Side-chain changes in an antibody Fv against a short chain dehydrogenase

The target, a short chain dehydrogenase from Actinomycetes (possibly just one domain), is: MATQIDLSGRTALVTGSTQGIGLAIAAGLAAAGARVGINGRRQQRVEEAMQDVRESLPDADLVAVAGR

The starting Fv is: VH: EVQLVESGGGLVQPGGSLRLSCAASGFTHVLSKTHWVRQAPGKGLEWVASITPVLGVTSYADSVKGRFTISADTSKNTAYLQMNSLRAEDTAVYYCARDGRGRGRSRRFLGYWGQGTLVTVSS VL: DIQMTQSPSSLSASVGDRVTITCRASQSISSYVAWYQQKPGKAPKLLIYSDDILASGVPSRFSGSRSGTDFTLTISSLQPEDFATYYCQQEDPLSVTFGQGTKVEIK

Predicted complex (target, then binder):
């Protein structure tokens, strides 16, 4: 039995979250109800990562944060 | 190269239980889903259940809700299908599949398939 | 719920024929369609994804297209290895919906 964490009403930014461990963390926070900033250098990669999250979590509250 | 190997099929009486395993080798994507799809003898493909292993997010076909449970052990790259309260109509070849990678806008196609494991539910 | 209805359920064709299989959605959908080939005793194999993109290693005689609620798989010149059953699948984010299949048999 997994521990349930409720992050509704919280906001997080996950830098470097378009793939790999960063994306897994961002998706996990979104699954817990947080509003999550998905970050990467290229806008297209950020948008693709957001789509990847929404394929499991269609109601995820995500914000694109491209740059840096 | 992604490869999937199902195991755990066999003959079981109605009302019985069976656990299927889907061992994967290779990597596709951190948010990839694993699916179970079954095919009754002479029939078409029927989706059964899906899991996103890293998130634990699951979904089930109505025909199996409450009886079947999909799970995953990410450290072993393995998914499982626990089948309880089995019925004759659950008799099928059970395939595991994983979403594919490609150039498309969607990753909701089944790019990788195992060879299947037969489950026979017979009194 | 969106239903995917394949037609025909079966067809007979000769090597070299042009074969067309249609999958119809019960209402307009914004998602894409994938196509699979399955030979007896084997797992399905992906042919086409996102309506019209060939999967790796699939011969160019296979093609896919969309027109309204109709999704079409075409084999431009049928080969002996193409006698199989073909399934469409709606690429739906929450579930997987297959058509009922179309068996292509030798005439």
């Amino acid at each position: 039995m997994a521990t349930q964490i409720d992050l509704s009403g919280r906001t997080a930014l996950v830098t470097g979250s378009t793939q790999g461990i960063g994306l897994a963390i961002a998706a996990g926070l979104a699954a817990a109800g947080a509003r999550v900033g998905i970050n990467g250098r290229r806008q297209q990669r950020v948008e693709e990562a957001m789509q990847d999250v929404r394929e499991s979590l269609p109601d995820a509250d995500l914000v694109a944060v491209a740059g840096r | 190269e992604v490869q999937l190997v199902e195991s755990g099929g066999g003959l079981v009486q109605p009302g019985g239980s069976l656990r299927l395993s889907c061992a994967a080798s290779g990597f596709t994507h951190v948010l990839s889903k694993t699916h179970w799809v079954r095919q009754a003898p002479g029939k078409g493909l029927e989706w059964v259940a899906s899991i996103t292993p890293v998130l634990g997010v699951t979904s089930y076909a109505d025909s199996v809700k409450g009886r079947f449970t999909i799970s995953a052990d990410t450290s072993k790259n393995t998914a499982y299908l626990q089948m309880n309260s089995l019925r004759a109509e659950d008799t099928a070849v059970y395939y595991c599949a994983r979403d594919g990678r490609g150039r498309g806008r969607s990753r909701r196609f089944l790019g990788y398939w195992g060879q299947g494991t037969l489950v026979t539910v017979s009194s | 719920d969106i239903q995917m209805t394949q037609s025909p359920s079966s067809l007979s064709a000769s090597v070299g024929d042009r074969v067309t299989i249609t999958c119809r959605a019960s209402q307009s959908i914004s998602s894409y369609v994938a196509w699979y080939q399955q030979k007896p005793g084997k797992a399905p194999k992906l042919l086409i994804y996102s309506d019209d993109i060939l999967a790796s290693g699939v011969p160019s005689r296979f093609s896919g297209s969309r027109s309204g609620t109709d999704f079409t798989l075409t084999i431009s010149s049928l080969q002996p290895e193409d006698f199989a059953t073909y399934y469409c699948q709606q690429e739906d984010p929450l579930s997987v919906t297959f058509g009922q299949g179309t068996k292509v048999e030798i005439k």

The site is mostly helical. Target L23, A24, A27, V53 and L57 offer a hydrophobic surface, beside a polar stretch containing Q51, D52, E55 and S56. Numbering runs sequentially along each chain, with no antibody scheme. All structures and binding changes here come from computation rather than measurement. Each mutant is compared with the reference, meaning the best design so far.

With heavy-chain R108Q in place, the binder is predicted to fall far below the reference. This CDR-H3 arginine lies against target E55 and forms a salt bridge with it. Glutamine is polar but neutral, and the mutant has no reliable pose, so the lost charge pair is a likely cause.

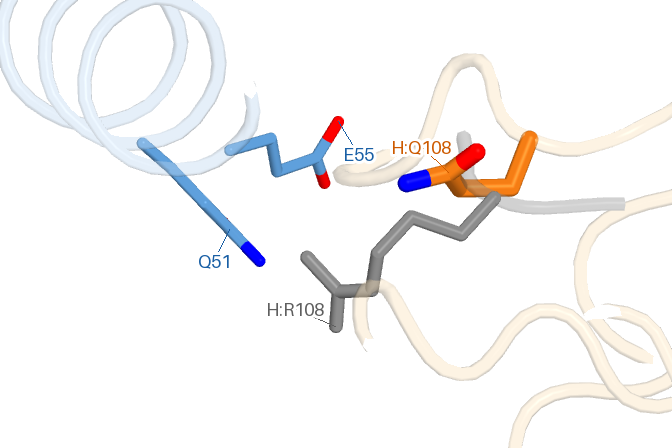
Heavy-chain R108Q near target Q51 and E55, with the old side chain gray, the new one orange and target residues blue. These views use one predicted model apiece and draw its polar contacts as dashes; the text goes by what most predictions agree on, which may be fewer bonds.

The heavy-chain L55F variant is expected to lose much of its affinity. In CDR-H2, the leucine rests on target A27 and L57. Phenylalanine is also hydrophobic, yet the complex no longer settles convincingly, perhaps because a rigid ring is too bulky here.

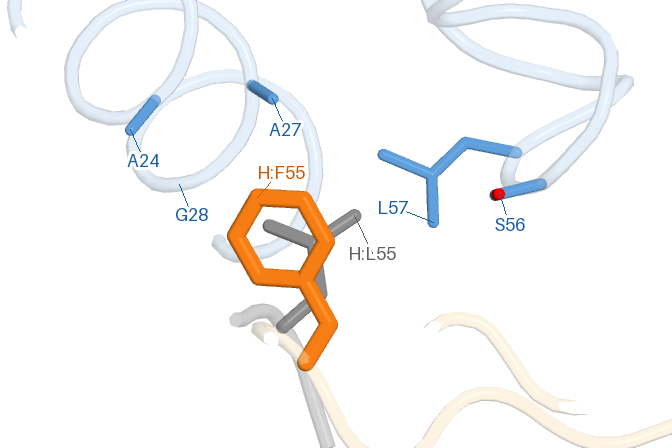
Heavy-chain L55F with target A27, S56 and L57.

For heavy-chain R108M, the predicted call is sharply reduced binding. Methionine keeps a long, flexible chain that could lie along target E55, but it cannot form the salt bridge. No dependable pose emerges, suggesting that length alone is insufficient.

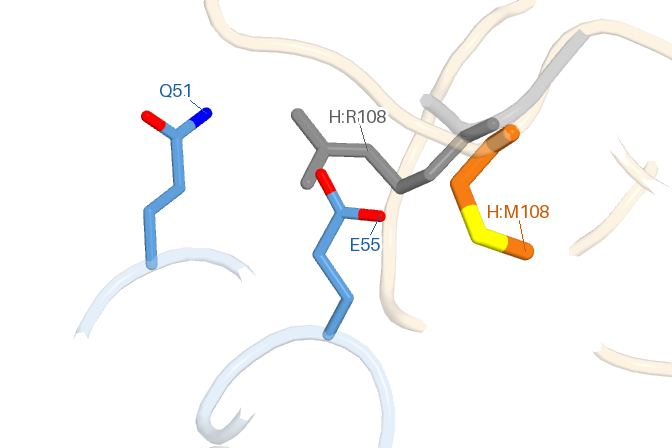
Heavy-chain R108M laid onto the earlier pose, with target Q51 and E55.

The binder bearing heavy-chain R107Y badly underperforms the reference in the model. This neighboring arginine pairs with target D52. Tyrosine can donate a hydrogen bond but replaces a flexible cation with a neutral ring, which may be why its placement on the target is uncertain.

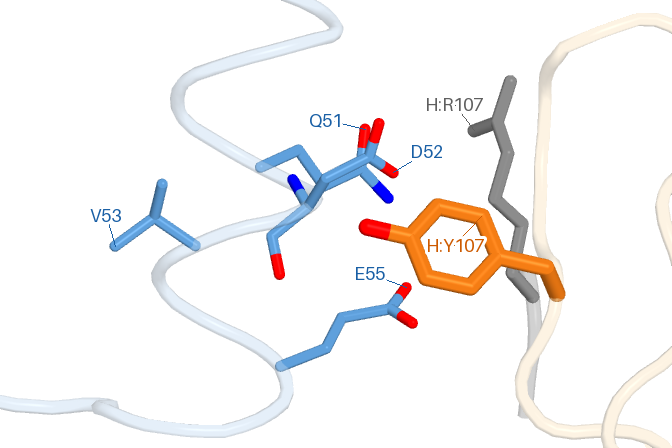
Heavy-chain R107Y laid onto the earlier pose, near target D52 and E55.

Predicted affinity after heavy-chain L31Q stands far below that of the reference. This CDR-H1 leucine touches target L23, A27, D52 and V53, tying both halves of the site together. The mutant lacks a credible pose, plausibly because an amide is costly to bury among mostly nonpolar groups.

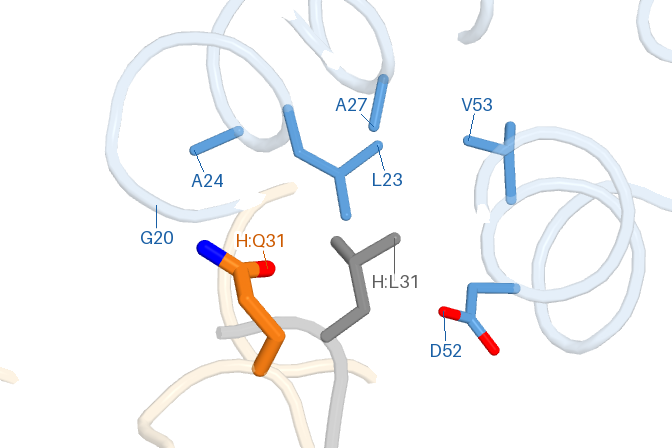
Heavy-chain L31Q laid onto the earlier pose, among target L23, A27, D52 and V53.

Heavy-chain K33N is predicted to be strongly affinity-lowering. The CDR-H1 lysine hydrogen-bonds to the backbone of target E55 and leans on S56. Asparagine is shorter and uncharged, so it probably cannot reach that backbone, and the binding mode is left unresolved.

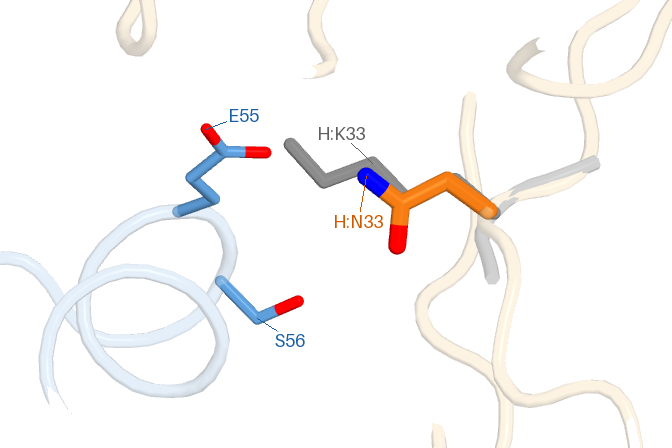
Heavy-chain K33N laid onto the earlier pose, with target E55 and S56.

With heavy-chain V30S, the modelled binder does far worse than the reference. The CDR-H1 valine has only one partner, target L23, yet with serine there is no trustworthy pose. Serine likely offers too little bulk to cover this hydrophobic surface.

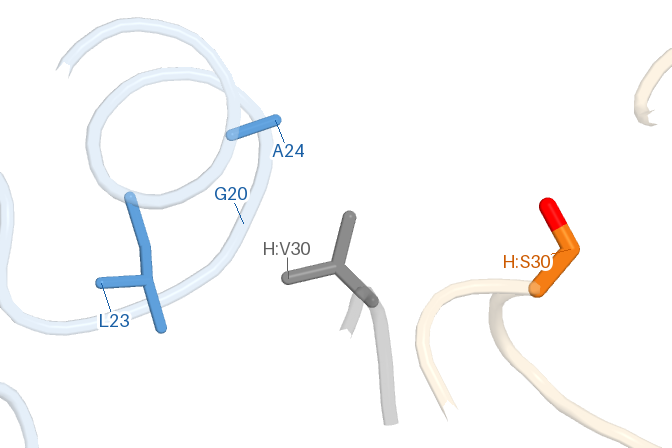
Heavy-chain V30S laid onto the earlier pose, with target G20, L23 and A24.

The heavy-chain R107A variant is expected to lose affinity heavily. Alanine removes the salt bridge to target D52 without adding anything bulky, and again no clear pose results. That points to the missing arginine as the problem, beyond any crowding by tyrosine.

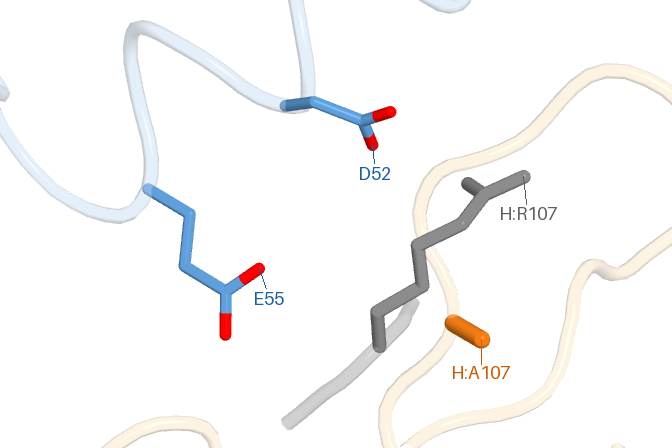
Heavy-chain R107A with target D52 and E55.

For light-chain E91Q, the predicted call is enhanced binding. Neither residue at this CDR-L3 position makes steady contact with the target, but nearby light-chain P93 now rests against target P58. Removing a negative charge may suit an acidic site or let the loop shift, though any such effect is indirect. This mutant becomes the reference.

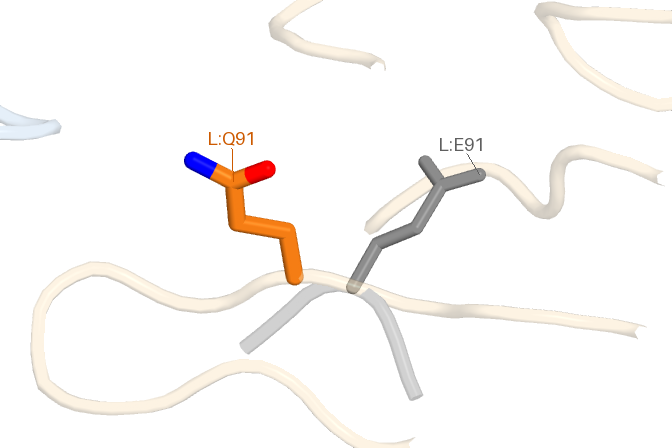
Light-chain E91Q, with no target residue close enough to draw.

The binder bearing heavy-chain V57F computes as much weaker than the reference. The CDR-H2 valine only grazes target S56 and L57, while phenylalanine presses against both and adds target A31. Meanwhile, heavy-chain R101 loses a salt bridge it makes to target D52 in the reference. The ring may gain local contact at the expense of the overall fit.

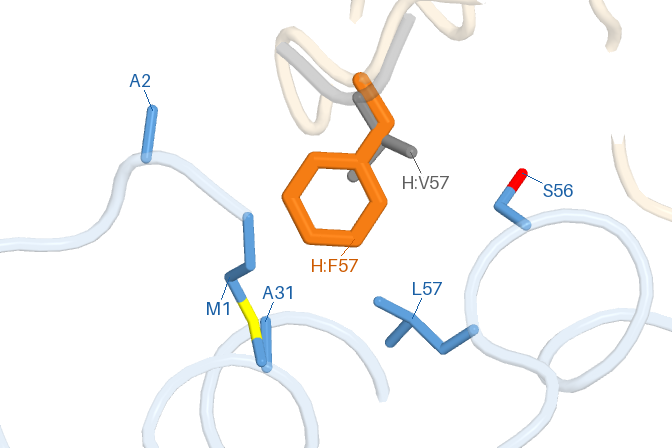
Heavy-chain V57F with target A31, S56 and L57.

Predicted affinity after heavy-chain F109Y stands above that of the reference. Neither ring touches the target steadily, but CDR-H3 contacts change. Heavy-chain R101 gives up its salt bridge to target D52, and heavy-chain R103 takes over, also lying against target E48 and hydrogen-bonding to the backbone of target T18. The added hydroxyl presumably favors a different loop arrangement. The reference now carries light-chain E91Q + heavy-chain F109Y.

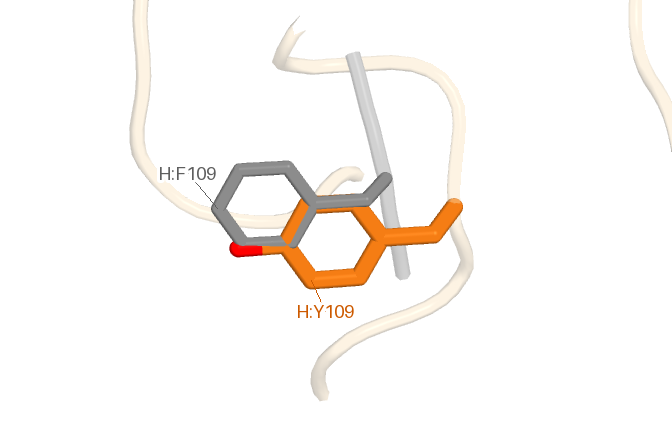
Heavy-chain F109Y, with no target residue close enough to draw.

Heavy-chain R108Q, repeated on this reference, is predicted to be severely affinity-lowering. The salt bridge to target E55 is gone and the pose is again unreliable. The new contacts elsewhere in the loop apparently cannot compensate.

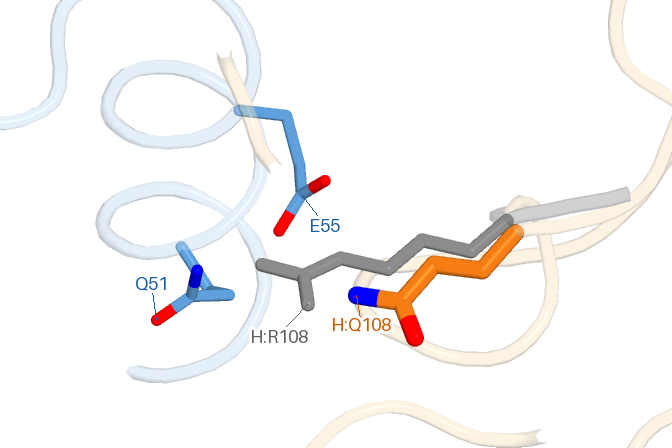
Heavy-chain R108Q laid onto the earlier design's pose, beside target Q51 and E55.

With heavy-chain V30I, the binder appears to match the reference in predicted binding. Isoleucine sits on target L23 just as valine does. Its extra carbon seems to fit without finding a new partner, and the reference keeps valine.

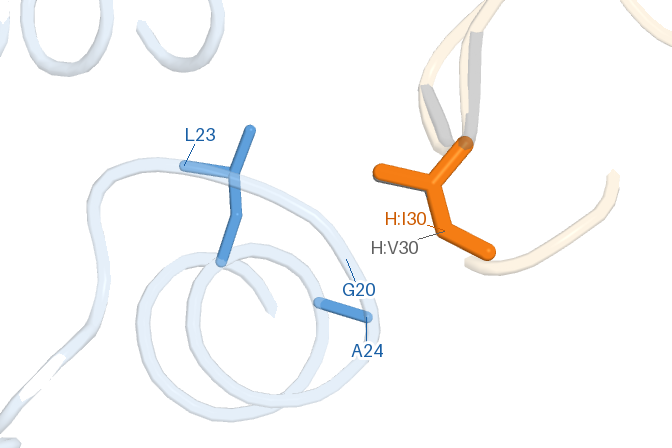
Heavy-chain V30I with target G20, L23 and A24.

The heavy-chain R108N variant is expected to suffer a large drop in affinity. Asparagine still touches target E55, but without a salt bridge. Heavy-chain R103 also loses its bonds to target T18 and D52, and heavy-chain G104 loses a backbone hydrogen bond to D52. The arginine at 108 may therefore help hold the whole loop in position.

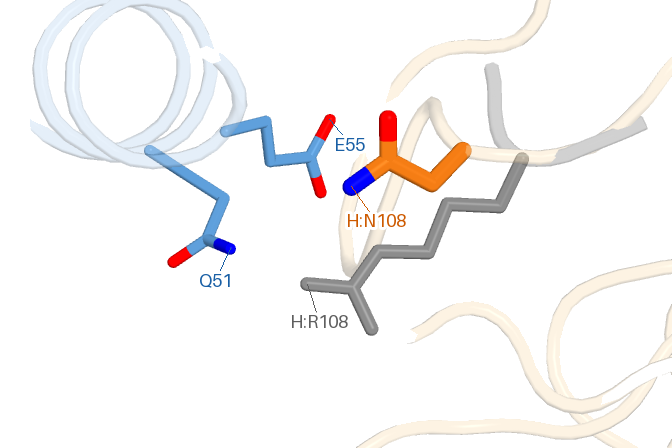
Heavy-chain R108N with target Q51 and E55.

For heavy-chain L31F, the predicted call is greatly reduced binding. Leucine nestles among target L23, A27, D52 and V53, whereas phenylalanine yields no convincing pose. Taken with the glutamine result, this suggests that the spot selects for shape as well as hydrophobicity.

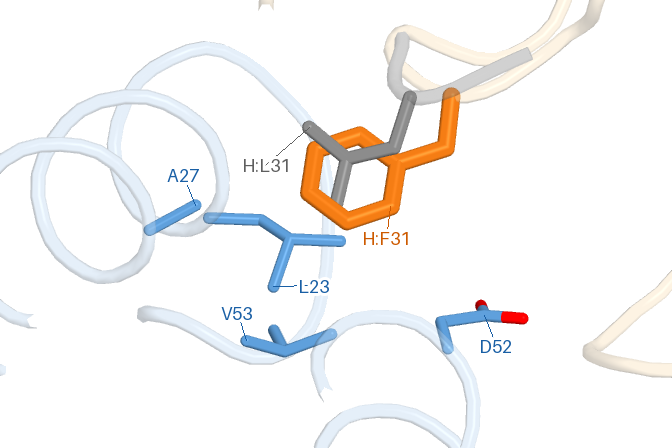
Heavy-chain L31F among target L23, A27, D52 and V53.

The binder bearing heavy-chain D99N performs like the reference in the model. This CDR-H3 position has no steady target contact either way, although heavy-chain R107 loses a hydrogen bond to the backbone of target D52. Removing a negative charge is evidently no general recipe, and the change is not kept.

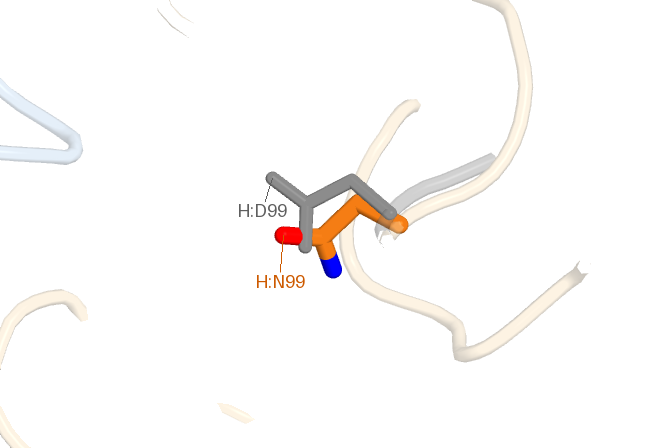
Heavy-chain D99N, with no target residue close enough to draw.

Predicted affinity after heavy-chain V30T stands about level with that of the reference. Contact shifts from target L23 to A24. Threonine has a hydroxyl like serine but keeps the branched shape of valine, so shape may matter more than polarity here, though serine was tested on an earlier reference. Valine stays.

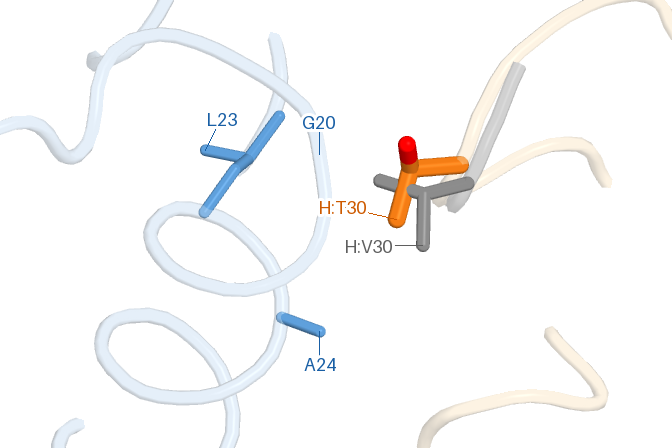
Heavy-chain V30T with target G20, L23 and A24.

Heavy-chain R103K is predicted to be affinity-lowering. Arginine engages target T18, E48 and D52, while lysine holds none of them steadily. Heavy-chain G104 and R107 also lose hydrogen bonds to target D52, and heavy-chain R105 comes off target Q51. Since the charge is unchanged, the reach and multiple hydrogen-bond donors of arginine probably make the difference.

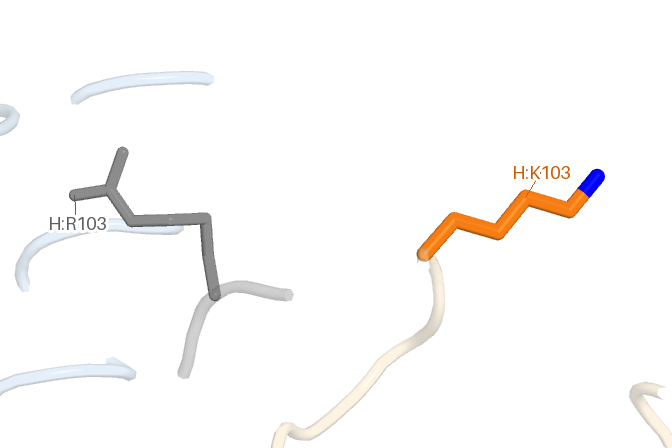
Heavy-chain R103K, with the old binder laid onto the new pose and no target residue close enough to draw.

The best design overall is light-chain E91Q + heavy-chain F109Y, predicted to bind better than the start, with moderate confidence in its interface. Its sequence is: VH: EVQLVESGGGLVQPGGSLRLSCAASGFTHVLSKTHWVRQAPGKGLEWVASITPVLGVTSYADSVKGRFTISADTSKNTAYLQMNSLRAEDTAVYYCARDGRGRGRSRRYLGYWGQGTLVTVSS VL: DIQMTQSPSSLSASVGDRVTITCRASQSISSYVAWYQQKPGKAPKLLIYSDDILASGVPSRFSGSRSGTDFTLTISSLQPEDFATYYCQQQDPLSVTFGQGTKVEIK

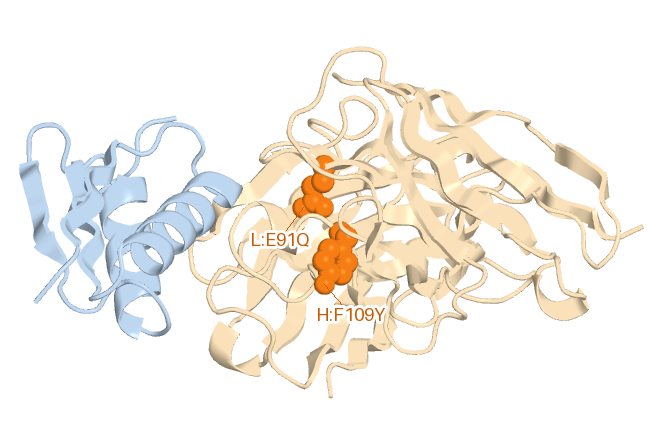
The final complex, with the target pale blue, the binder pale orange and the changed side chains as orange spheres.

So what does this target want? On its acidic face, the predictions favor arginines at heavy-chain 103 and 107 for target D52 and at heavy-chain 108 for target E55, plus a lysine at heavy-chain 33 reaching the E55 backbone. Heavy-chain H29 and T52 add hydrogen bonds to target D52 and S56, respectively, but were never varied. On the hydrophobic face, they favor leucines at heavy-chain 31 and 55 and a branched residue at heavy-chain 30, whether valine, isoleucine or threonine.

They disfavor neutral replacements for heavy-chain K33, R107 and R108, lysine at heavy-chain 103, phenylalanine at heavy-chain 31, 55 or 57, glutamine at heavy-chain 31 and serine at heavy-chain 30. Both predicted gains come from small changes without steady target contact, glutamine at light-chain 91 and tyrosine at heavy-chain 109, so the modelling favors preserving the direct contacts and tuning the loops behind them.